# A Minibinder Against a GH18 Domain-Containing Protein

A tyrosine near the target's amino terminus lies where a strand, a loop and the helix of a 90-residue minibinder converge. The target is a GH18 domain-containing protein from seed plants.

Target sequence: MTNGYLFREYIGAQFTGVQFSDVPVNTGVSFHFILAFAIDYLASQQSKPTPTNGVFKPFWDTGNLTPAAMAAAKAAHPNLSIMVSLGGDTVQNTGVNATYAPTSVDSWVANAVSSLSAMINQYGLDGVDVDYEHFGTDVDAFVEGIGRLLTQLKARFPNIRTSVAPYDLPVNQKYYQALWRKYSGVIDYVNFQFYGYGANTIVQYYVQFYDEQARNYPGSGGTKLLASFKTGRASCRGSSSFRRIALR

Starting binder sequence: MSEEEEVYELGEFRVRTVEFDDGYYREFENEDVRIIIIKRGDRALVILYDFGDDGERRNSLLADPDEVDNPAEFLKNVLEILEFARRFRR

Folding the sequences together gives this model.
């Protein structure tokens, strides 16, 4: 734990009108900005994107989020770390799911370690977050692919931070909880995604929900388990009516 | 219901606290933001809603439990984080 507060935010396509060096950074806060996303798909204007068996490429706004811009921001703000997130929902705007789809676990891991090591070096990345939401294999192939990837990246880059981003759907929980059971020793954060909470979400639900995820990811409570929310107006409107239930 | 609830105003924020044996739930809300802290044992989790943001952002905030008990200081710290994040988003 550093300096009392850890703020993590996913960033993707735009820093329109703002450079990293132009923004004040609270020195009592560790900031993790997580690039969304690196994806192991080949995108083409002429054909449907296809999986590359672990050869990751940046799918974020590389024109504005450049290696030089990131190096400058980190030099200006010692408490700023920049991470990359793997997968996400779809391959850009193509409608194709960003699916964990190895040809084999061994070949996927070799390619992922190689391509992500190059990306970490090119962009000066400080961490890797795992956010696959679609699974083209059984649980064991996901656990071994991701677990071995994170293990090998930490061996190559001892200061790298690692995280996973599960959410509250049965298949997603099944895969990430299995990963946690075997590989929690190489996962620094569980950045658990809150979804689908309506207008009637109550105070006791938030408390119970956090405790439930601390049980689902044993050992994560206190310093590793974070609740991740969409913060925009559309995501938050339902929560404004919660007080009528929370008081009684 | 075995909770001890306290509600008061701190500047423009309504503050609501529910005490537990091993911590508390505290909520700060105005027209623009809702900030929730859940402190249980030696853990402190913060949830930050920004009602004024028309975009879709995803964030999380974890706080050192030793640095969150004073509501005014906590609120100040979280609002500074939010101000930084808002500028970053533009």
């Amino acid at each position: 734990m550093t300096n009392g507060y850890l703020f993590r935010e996913y960033i993707g396509a735009q820093f329109t009108g703002v450079q990293f060096s132009d923004v004040p950074v609270n020195t009592g806060v560790s900031f993790h900005f997580i690039l969304a996303f690196a994806i192991d798909y080949l995108a083409s204007q002429q054909s449907k994107p296809t999986p590359t068996n672990g050869v990751f490429k940046p799918f974020w706004d590389t024109g504005n989020l450049t290696p030089a811009a990131m190096a400058a921001a980190k030099a200006a703000h010692p408490n700023l770390s920049i991470m990359v997130s793997l997968g996400g929902d779809t391959v850009q705007n193509t409608g194709v799911n960003a699916t964990y789809a190895p040809t084999s676990v061994d070949s996927w891991v070799a390619n992922a370690v190689s391509s992500l090591s190059a990306m970490i070096n090119q962009y000066g990345l400080d961490g890797v977050d795992v956010d696959y939401e679609h699974f083209g294999t059984d649980v064991d192939a996901f656990v071994e692919g991701i677990g071995r990837l994170l293990t090998q990246l930490k061996a190559r880059f001892p200061n790298i931070r690692t995280s996973v981003a599960p959410y509250d759907l049965p298949v997603n929980q099944k895969y990430y909880q299995a990963l946690w059971r075997k590989y929690s020793g190489v996962i620094d954060y569980v950045n658990f995604q809150f979804y689908g909470y309506g207008a009637n979400t109550i105070v006791q639900y938030y408390v119970q929900f956090y405790d439930e995820q601390a049980r689902n990811y044993p050992g994560s409570g206190g310093t590793k388990l974070l609740a991740s929310f969409k913060t925009g107006r559309a995501s938050c409107r339902g929560s404004s009516s919660f007080r009528r239930i929370a008081l009684r | 219901m075995s909770e001890e609830e306290e509600v008061y105003e701190l500047g423009e924020f309504r503050v609501r606290t529910v005490e537990f044996d091993d911590g508390y739930y505290r909520e700060f809300e105005n027209e623009d933001v809702r900030i929730i802290i859940i402190k249980r044992g030696d853990r402190a989790l913060v949830i930050l809603y920004d009602f004024g943001d028309d975009g879709e952002r995803r964030n999380s905030l974890l706080a050192d439990p030793d640095e969150v008990d004073n509501p005014a200081e906590f609120l100040k710290n979280v609002l500074e984080i939010l101000e930084f994040a808002r500028r970053f988003r533009r």

That tyrosine, Y5, adjoins a hydrophobic target surface that includes F7, F31 and F33 and is covered by the binder's helix. Binder strand 6 makes backbone hydrogen bonds to target L6, R8, Y10 and F229, while earlier strands meet the target helix bearing Y206 and Y210.

All structures and binding outcomes here are computed, and none has been tested by experiment. Each candidate adds one mutation to the baseline, the best design so far.

## 1. L61->K

The predicted outcome of L61->K is a large loss of affinity. In the baseline, this strand 6 leucine rests against target Y5 and F7; with lysine, no reliable binding arrangement emerges. Placing a charge against these aromatic rings is probably costly, and leucine stays.

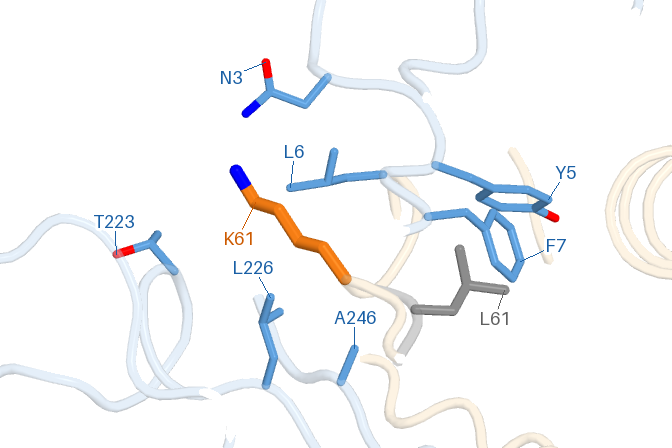
L61->K near target Y5 and F7, with the old side chain gray, the new one orange and target residues blue. Throughout, dashed lines are the polar contacts of just the one model drawn; only those that persist from model to model count as bonds in the text.

## 2. F74->Y

Modeled binding after F74->Y moves sharply downward. F74, on the binder helix, contacts target Y5, and the mutant cannot be placed on the target with confidence. Tyrosine adds only a hydroxyl, which suggests little tolerance for extra size or polarity here. The baseline stands.

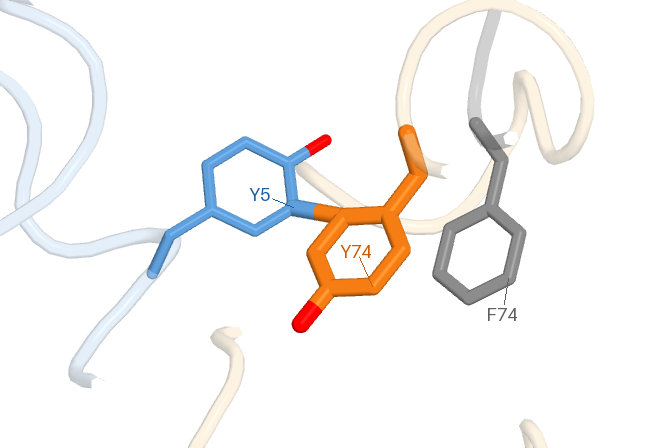
F74->Y beside target Y5.

## 3. F74->W

With F74->W, predicted binding appears greatly diminished. Tryptophan still meets target Y5, but hydrogen bonds from binder E67 to Y5 and from binder E80 to target N26 disappear. Binder F84 also trades target V25 for target F20. The larger ring may disturb the seating of the helix, and phenylalanine is retained.

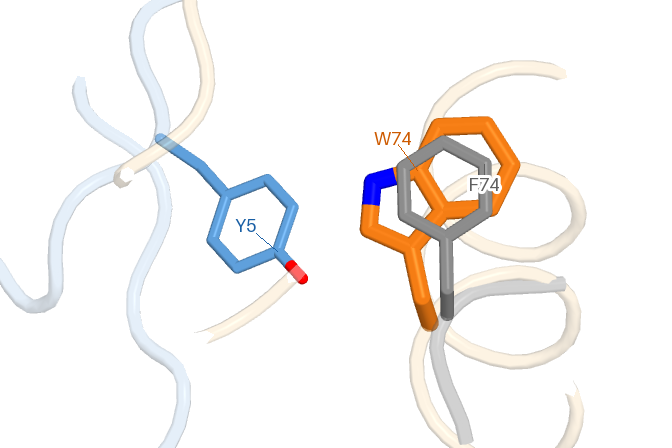
F74->W beside target Y5.

## 4. L62->P

L62->P brings a large computed loss in complex formation and is discarded. The strand 6 leucine touches target M1, T223 and L226 and pairs its backbone with target L6. Proline yields no dependable complex. Lacking an amide hydrogen and restricting the backbone, it probably interrupts the strand pairing.

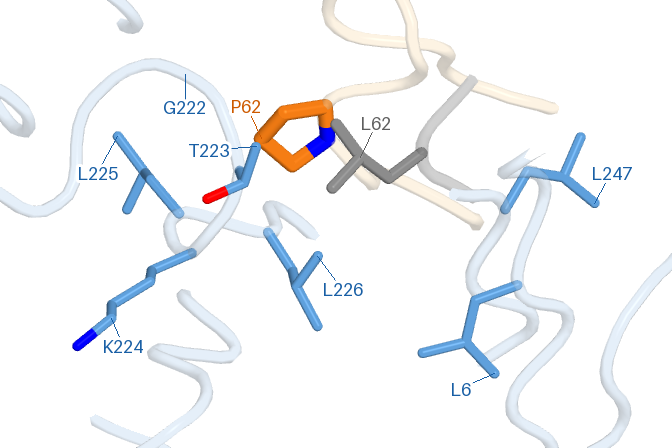
L62->P near target L6, T223 and L226.

## 5. I81->W

For I81->W, the prediction is much weaker affinity. The helix isoleucine fits among target Y5, F7, V29 and F31, whereas tryptophan keeps only F7 and F31. The indole seems too bulky for this niche. New contacts elsewhere, including a salt bridge from binder R57 to target E9, do not compensate, and I81 stays.

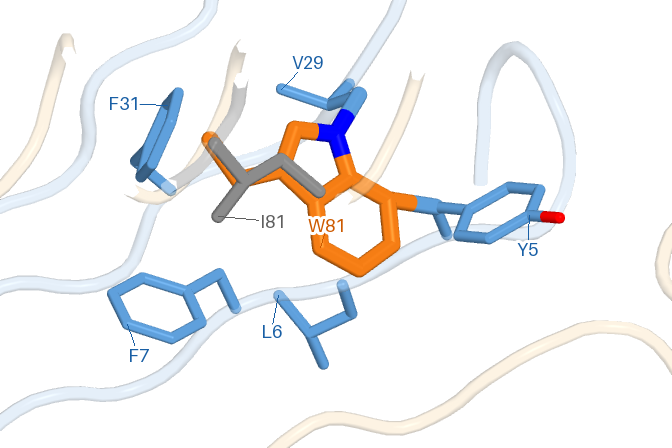
I81->W among target Y5, F7, V29 and F31.

## 6. A44->P

After A44->P, modeled binding moves upward. Neither residue at this strand 5 position makes a lasting target contact, and some interactions elsewhere drop out, including the backbone bond between binder D50 and target T231. The contacts do not explain the gain, although proline might stiffen a useful local conformation. This candidate becomes the baseline.

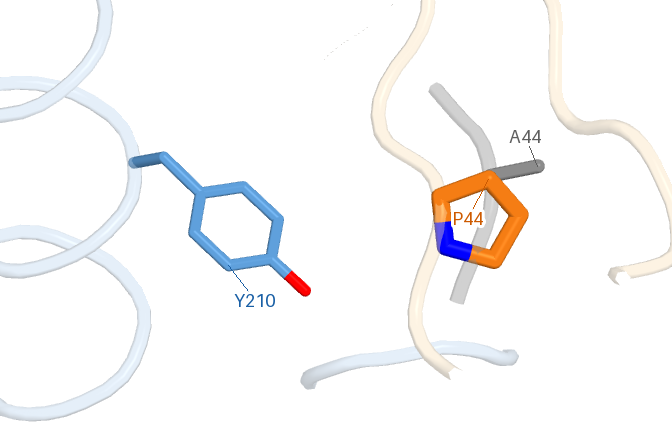
A44->P, shown with target Y210.

## 7. Y49->R

In the presence of Y49->R, predicted binding appears enhanced. The strand 5 tyrosine hydrogen-bonds to target Y206 and lies against F229 and C236. Arginine preserves the Y206 and F229 interactions, gives up C236 and adds a hydrogen bond to the backbone of target Y197.

Its long side chain may suit a site that offers both nonpolar surface and hydrogen-bond acceptors. Binder E31 and F51 also gain backbone hydrogen bonds to target R233. R49 joins P44 in the baseline.

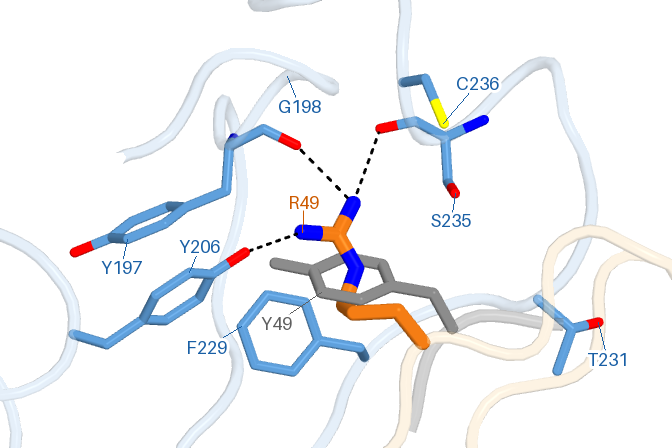
Y49->R near target Y197, Y206, F229 and C236.

## 8. R43->Y

The computed consequence of R43->Y is a large loss of binding. In the current baseline, this strand 5 arginine bonds through its backbone to target Y210 and lies over G221 and G222. The mutant has no convincing docked structure, perhaps because a rigid ring cannot follow the glycine loop as a flexible chain can. Arginine remains.

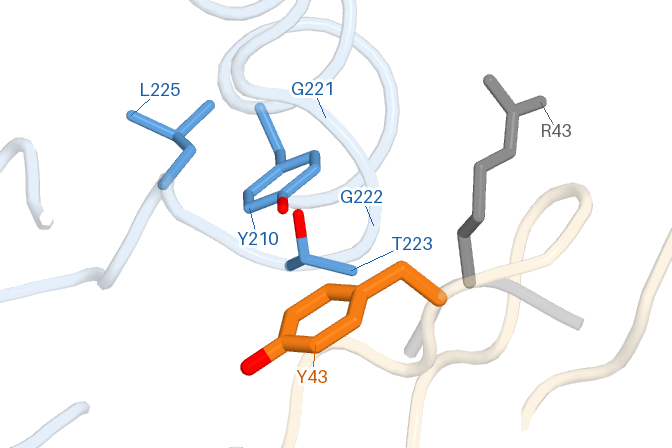
R43->Y near target Y210, G221 and G222.

## 9. A63->M

A63->M is predicted to reduce affinity severely. Alanine, in the loop after strand 6, sits against target Y5, which the longer methionine only grazes. Farther away, binder E31 and D32 release target R233, although other contacts form. The position seems to lack room for a long side chain, and alanine is kept.

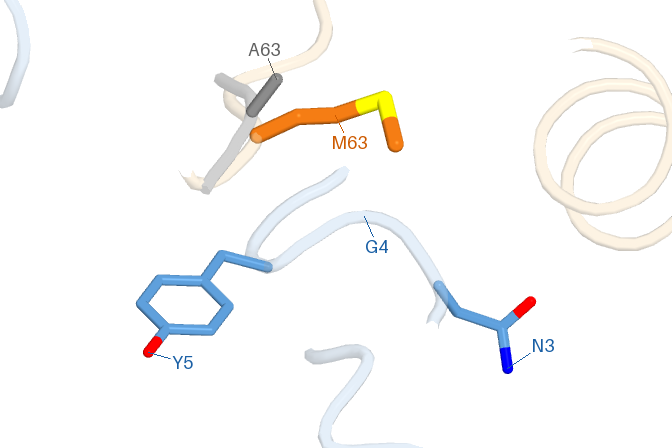
A63->M beside target N3, G4 and Y5.

## 10. D50->Y

Modeled binding after D50->Y moves neither clearly up nor down. The strand 5 aspartate contacts target T231 and shares a backbone hydrogen bond with G232. Tyrosine merely brushes T231, and the links from binder E31 and D32 to target R233 vanish. These interactions may contribute little on balance. The baseline is unchanged.

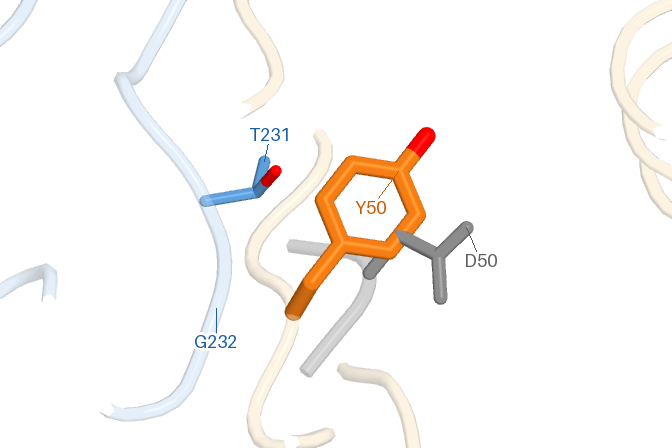
D50->Y beside target T231 and G232.

## 11. D53->S

With D53->S, predicted binding appears essentially unaffected. The loop aspartate hydrogen-bonds to target T231 and G232, while serine makes only glancing contact with them and R233. Binder E56 also loses its bond to T231. Water may readily replace such polar partners. D53 is carried forward.

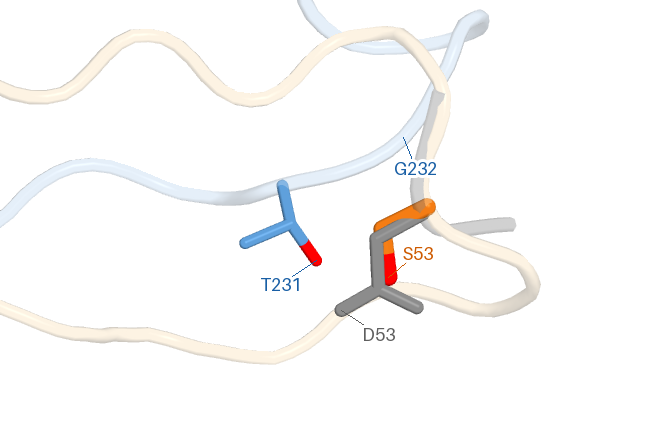
D53->S beside target T231 and G232.

## 12. F88->L

F88->L makes little difference to computed complex formation. Near the end of the binder helix, phenylalanine touches target F20, F33, H77 and L80, and leucine reaches all but L80. An aromatic ring seems unnecessary here, but without a gain the mutation is not adopted.

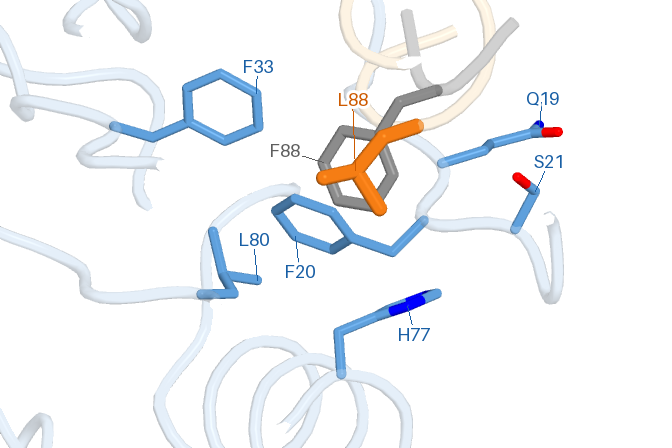
F88->L among target F20, F33, H77 and L80.

## 13. N59->R

The predicted outcome of N59->R is no appreciable change in affinity. Arginine keeps this strand 6 position's contacts with target F7 and E9 and its backbone bond to F229, adding a salt bridge to E9 and contact with T231. Binder D64 and E67, however, lose interactions with target Y5. Gains and losses may cancel, and N59 stays.

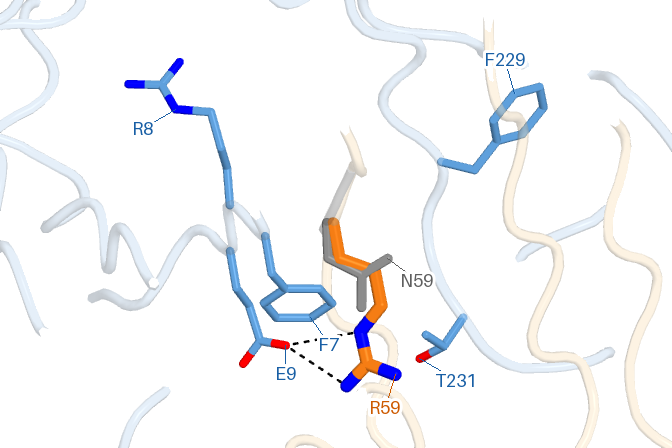
N59->R near target F7, E9, F229 and T231.

## 14. S60->I

Relative to the baseline, modeled binding after S60->I moves downward. The strand 6 serine pairs its backbone with target R8 and fits against L226 and S228. Isoleucine retains these interactions and also presses on target R8 and N191, but the binder shifts and contacts elsewhere rearrange. The branched side chain may act as a wedge, so that added contact reflects crowding. Serine is kept.

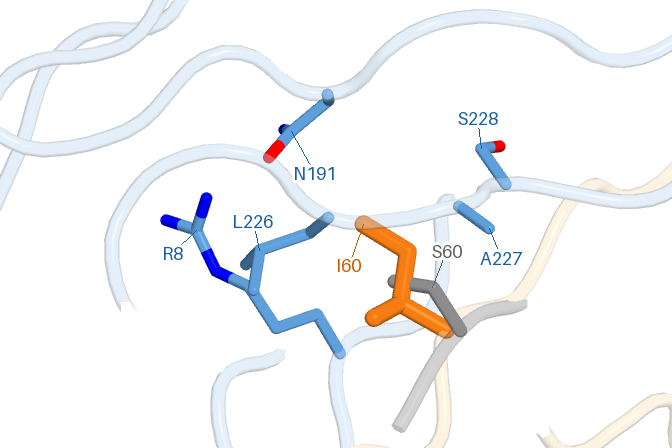
S60->I among target R8, N191, L226 and S228.

## 15. F88->A

In the presence of F88->A, predicted binding appears about the same. Alanine still touches target F20 and F33, though not H77 or L80, and binder F84 picks up target F20 while leaving V25. Together with the leucine result, this suggests that bulk at position 88 is dispensable. The baseline stands.

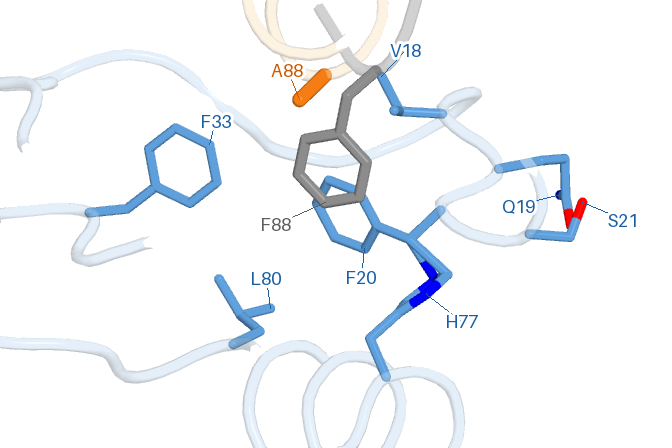
F88->A among target F20, F33, H77 and L80.

## 16. E56->W

E56->W carries a heavy computed penalty for binding and is set aside. The loop glutamate bonds to target T231 through its backbone; with tryptophan, the binder's placement becomes uncertain. That bond alone does not explain the result, since D53->S loses it with little effect. A large hydrophobic ring may be incompatible with the loop's shape.

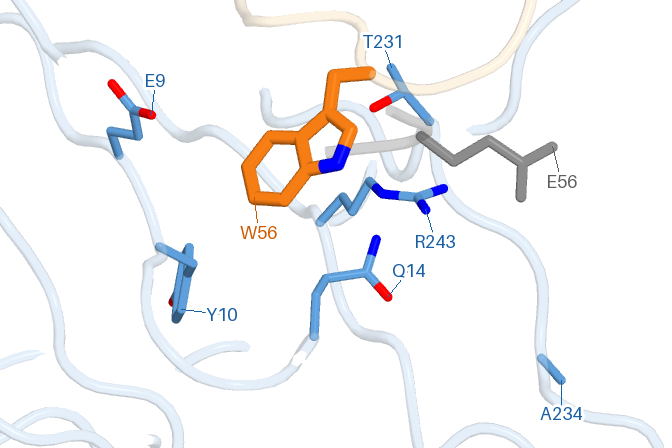
E56->W near target E9, Y10 and T231.

## 17. R58->M

For R58->M, a large loss of affinity is predicted. The strand 6 arginine pairs its backbone with target Y10, lies against Y10, Q193 and Y195, and hydrogen-bonds to Q193 and the S228 backbone. Methionine contacts only target F229, with the binder displaced. It cannot reproduce the guanidinium group's hydrogen bonding, which probably helps position the strand. R58 remains.

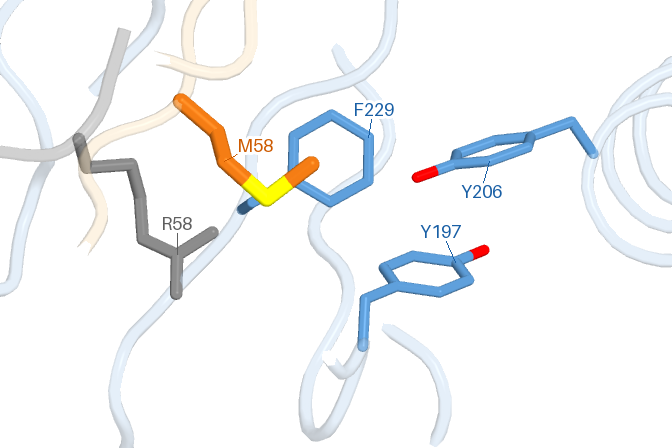
R58->M near target Y197, Y206 and F229, with the old binder superimposed on the new pose.

## 18. F74->G

Modeled binding after F74->G falls steeply, and the baseline is retained. Glycine removes the ring that meets target Y5 and may loosen the helix, and no well-defined complex results. Since tyrosine and tryptophan also fare badly, this position seems to need phenylalanine's particular size and nonpolar character.

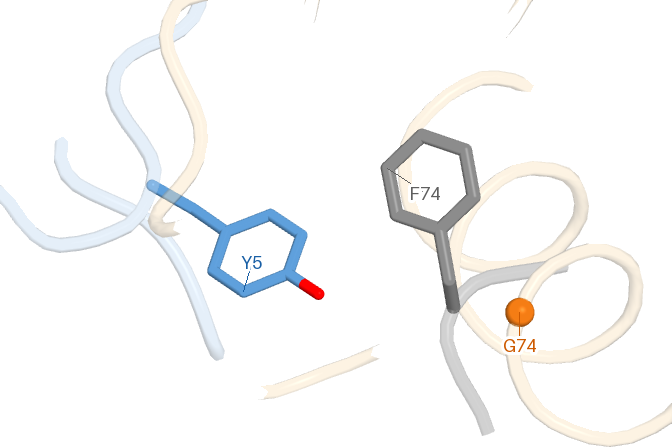
F74->G beside target Y5.

## What the target asks of a binder

The best design is candidate 7, which combines A44->P and Y49->R. It is predicted to bind far better than the starting design, with a confidently modeled interface.

Final binder sequence: MSEEEEVYELGEFRVRTVEFDDGYYREFENEDVRIIIIKRGDRPLVILRDFGDDGERRNSLLADPDEVDNPAEFLKNVLEILEFARRFRR

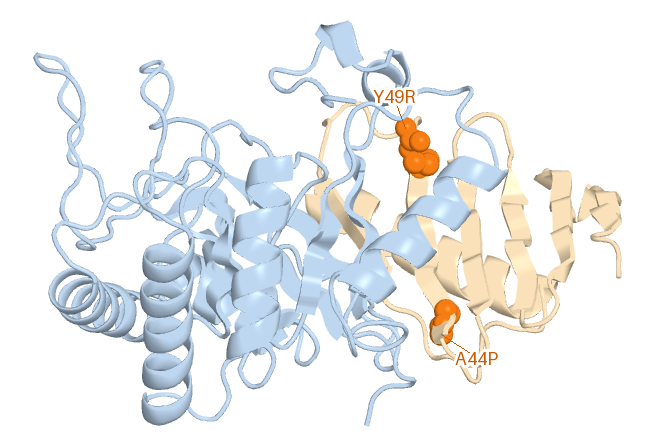
The final complex, with the target pale blue, the binder pale orange and the side chains from A44->P and Y49->R as orange spheres.

The predictions favor an interface built around binder strand 6, its backbone free to pair with the target. Along it, they prefer a hydrogen-bonding arginine at 58, a small residue at 60 and leucines at 61 and 62. Around target Y5 and F7, they favor closely fitted nonpolar side chains, as in binder A63, F74 and I81. On strand 5, they prefer arginine at 43, proline at 44 and an arginine at 49 that reaches target Y197 and Y206.

Binder positions 50, 53, 59 and 88 accept the substitutions tried without predicted benefit. The changes to avoid, according to the models, are a charge at 61, proline at 62, loss of the polar head at 58, added bulk at 60, 63 or 81, aromatic rings at 43 or 56, and a larger, more polar or absent side chain at 74.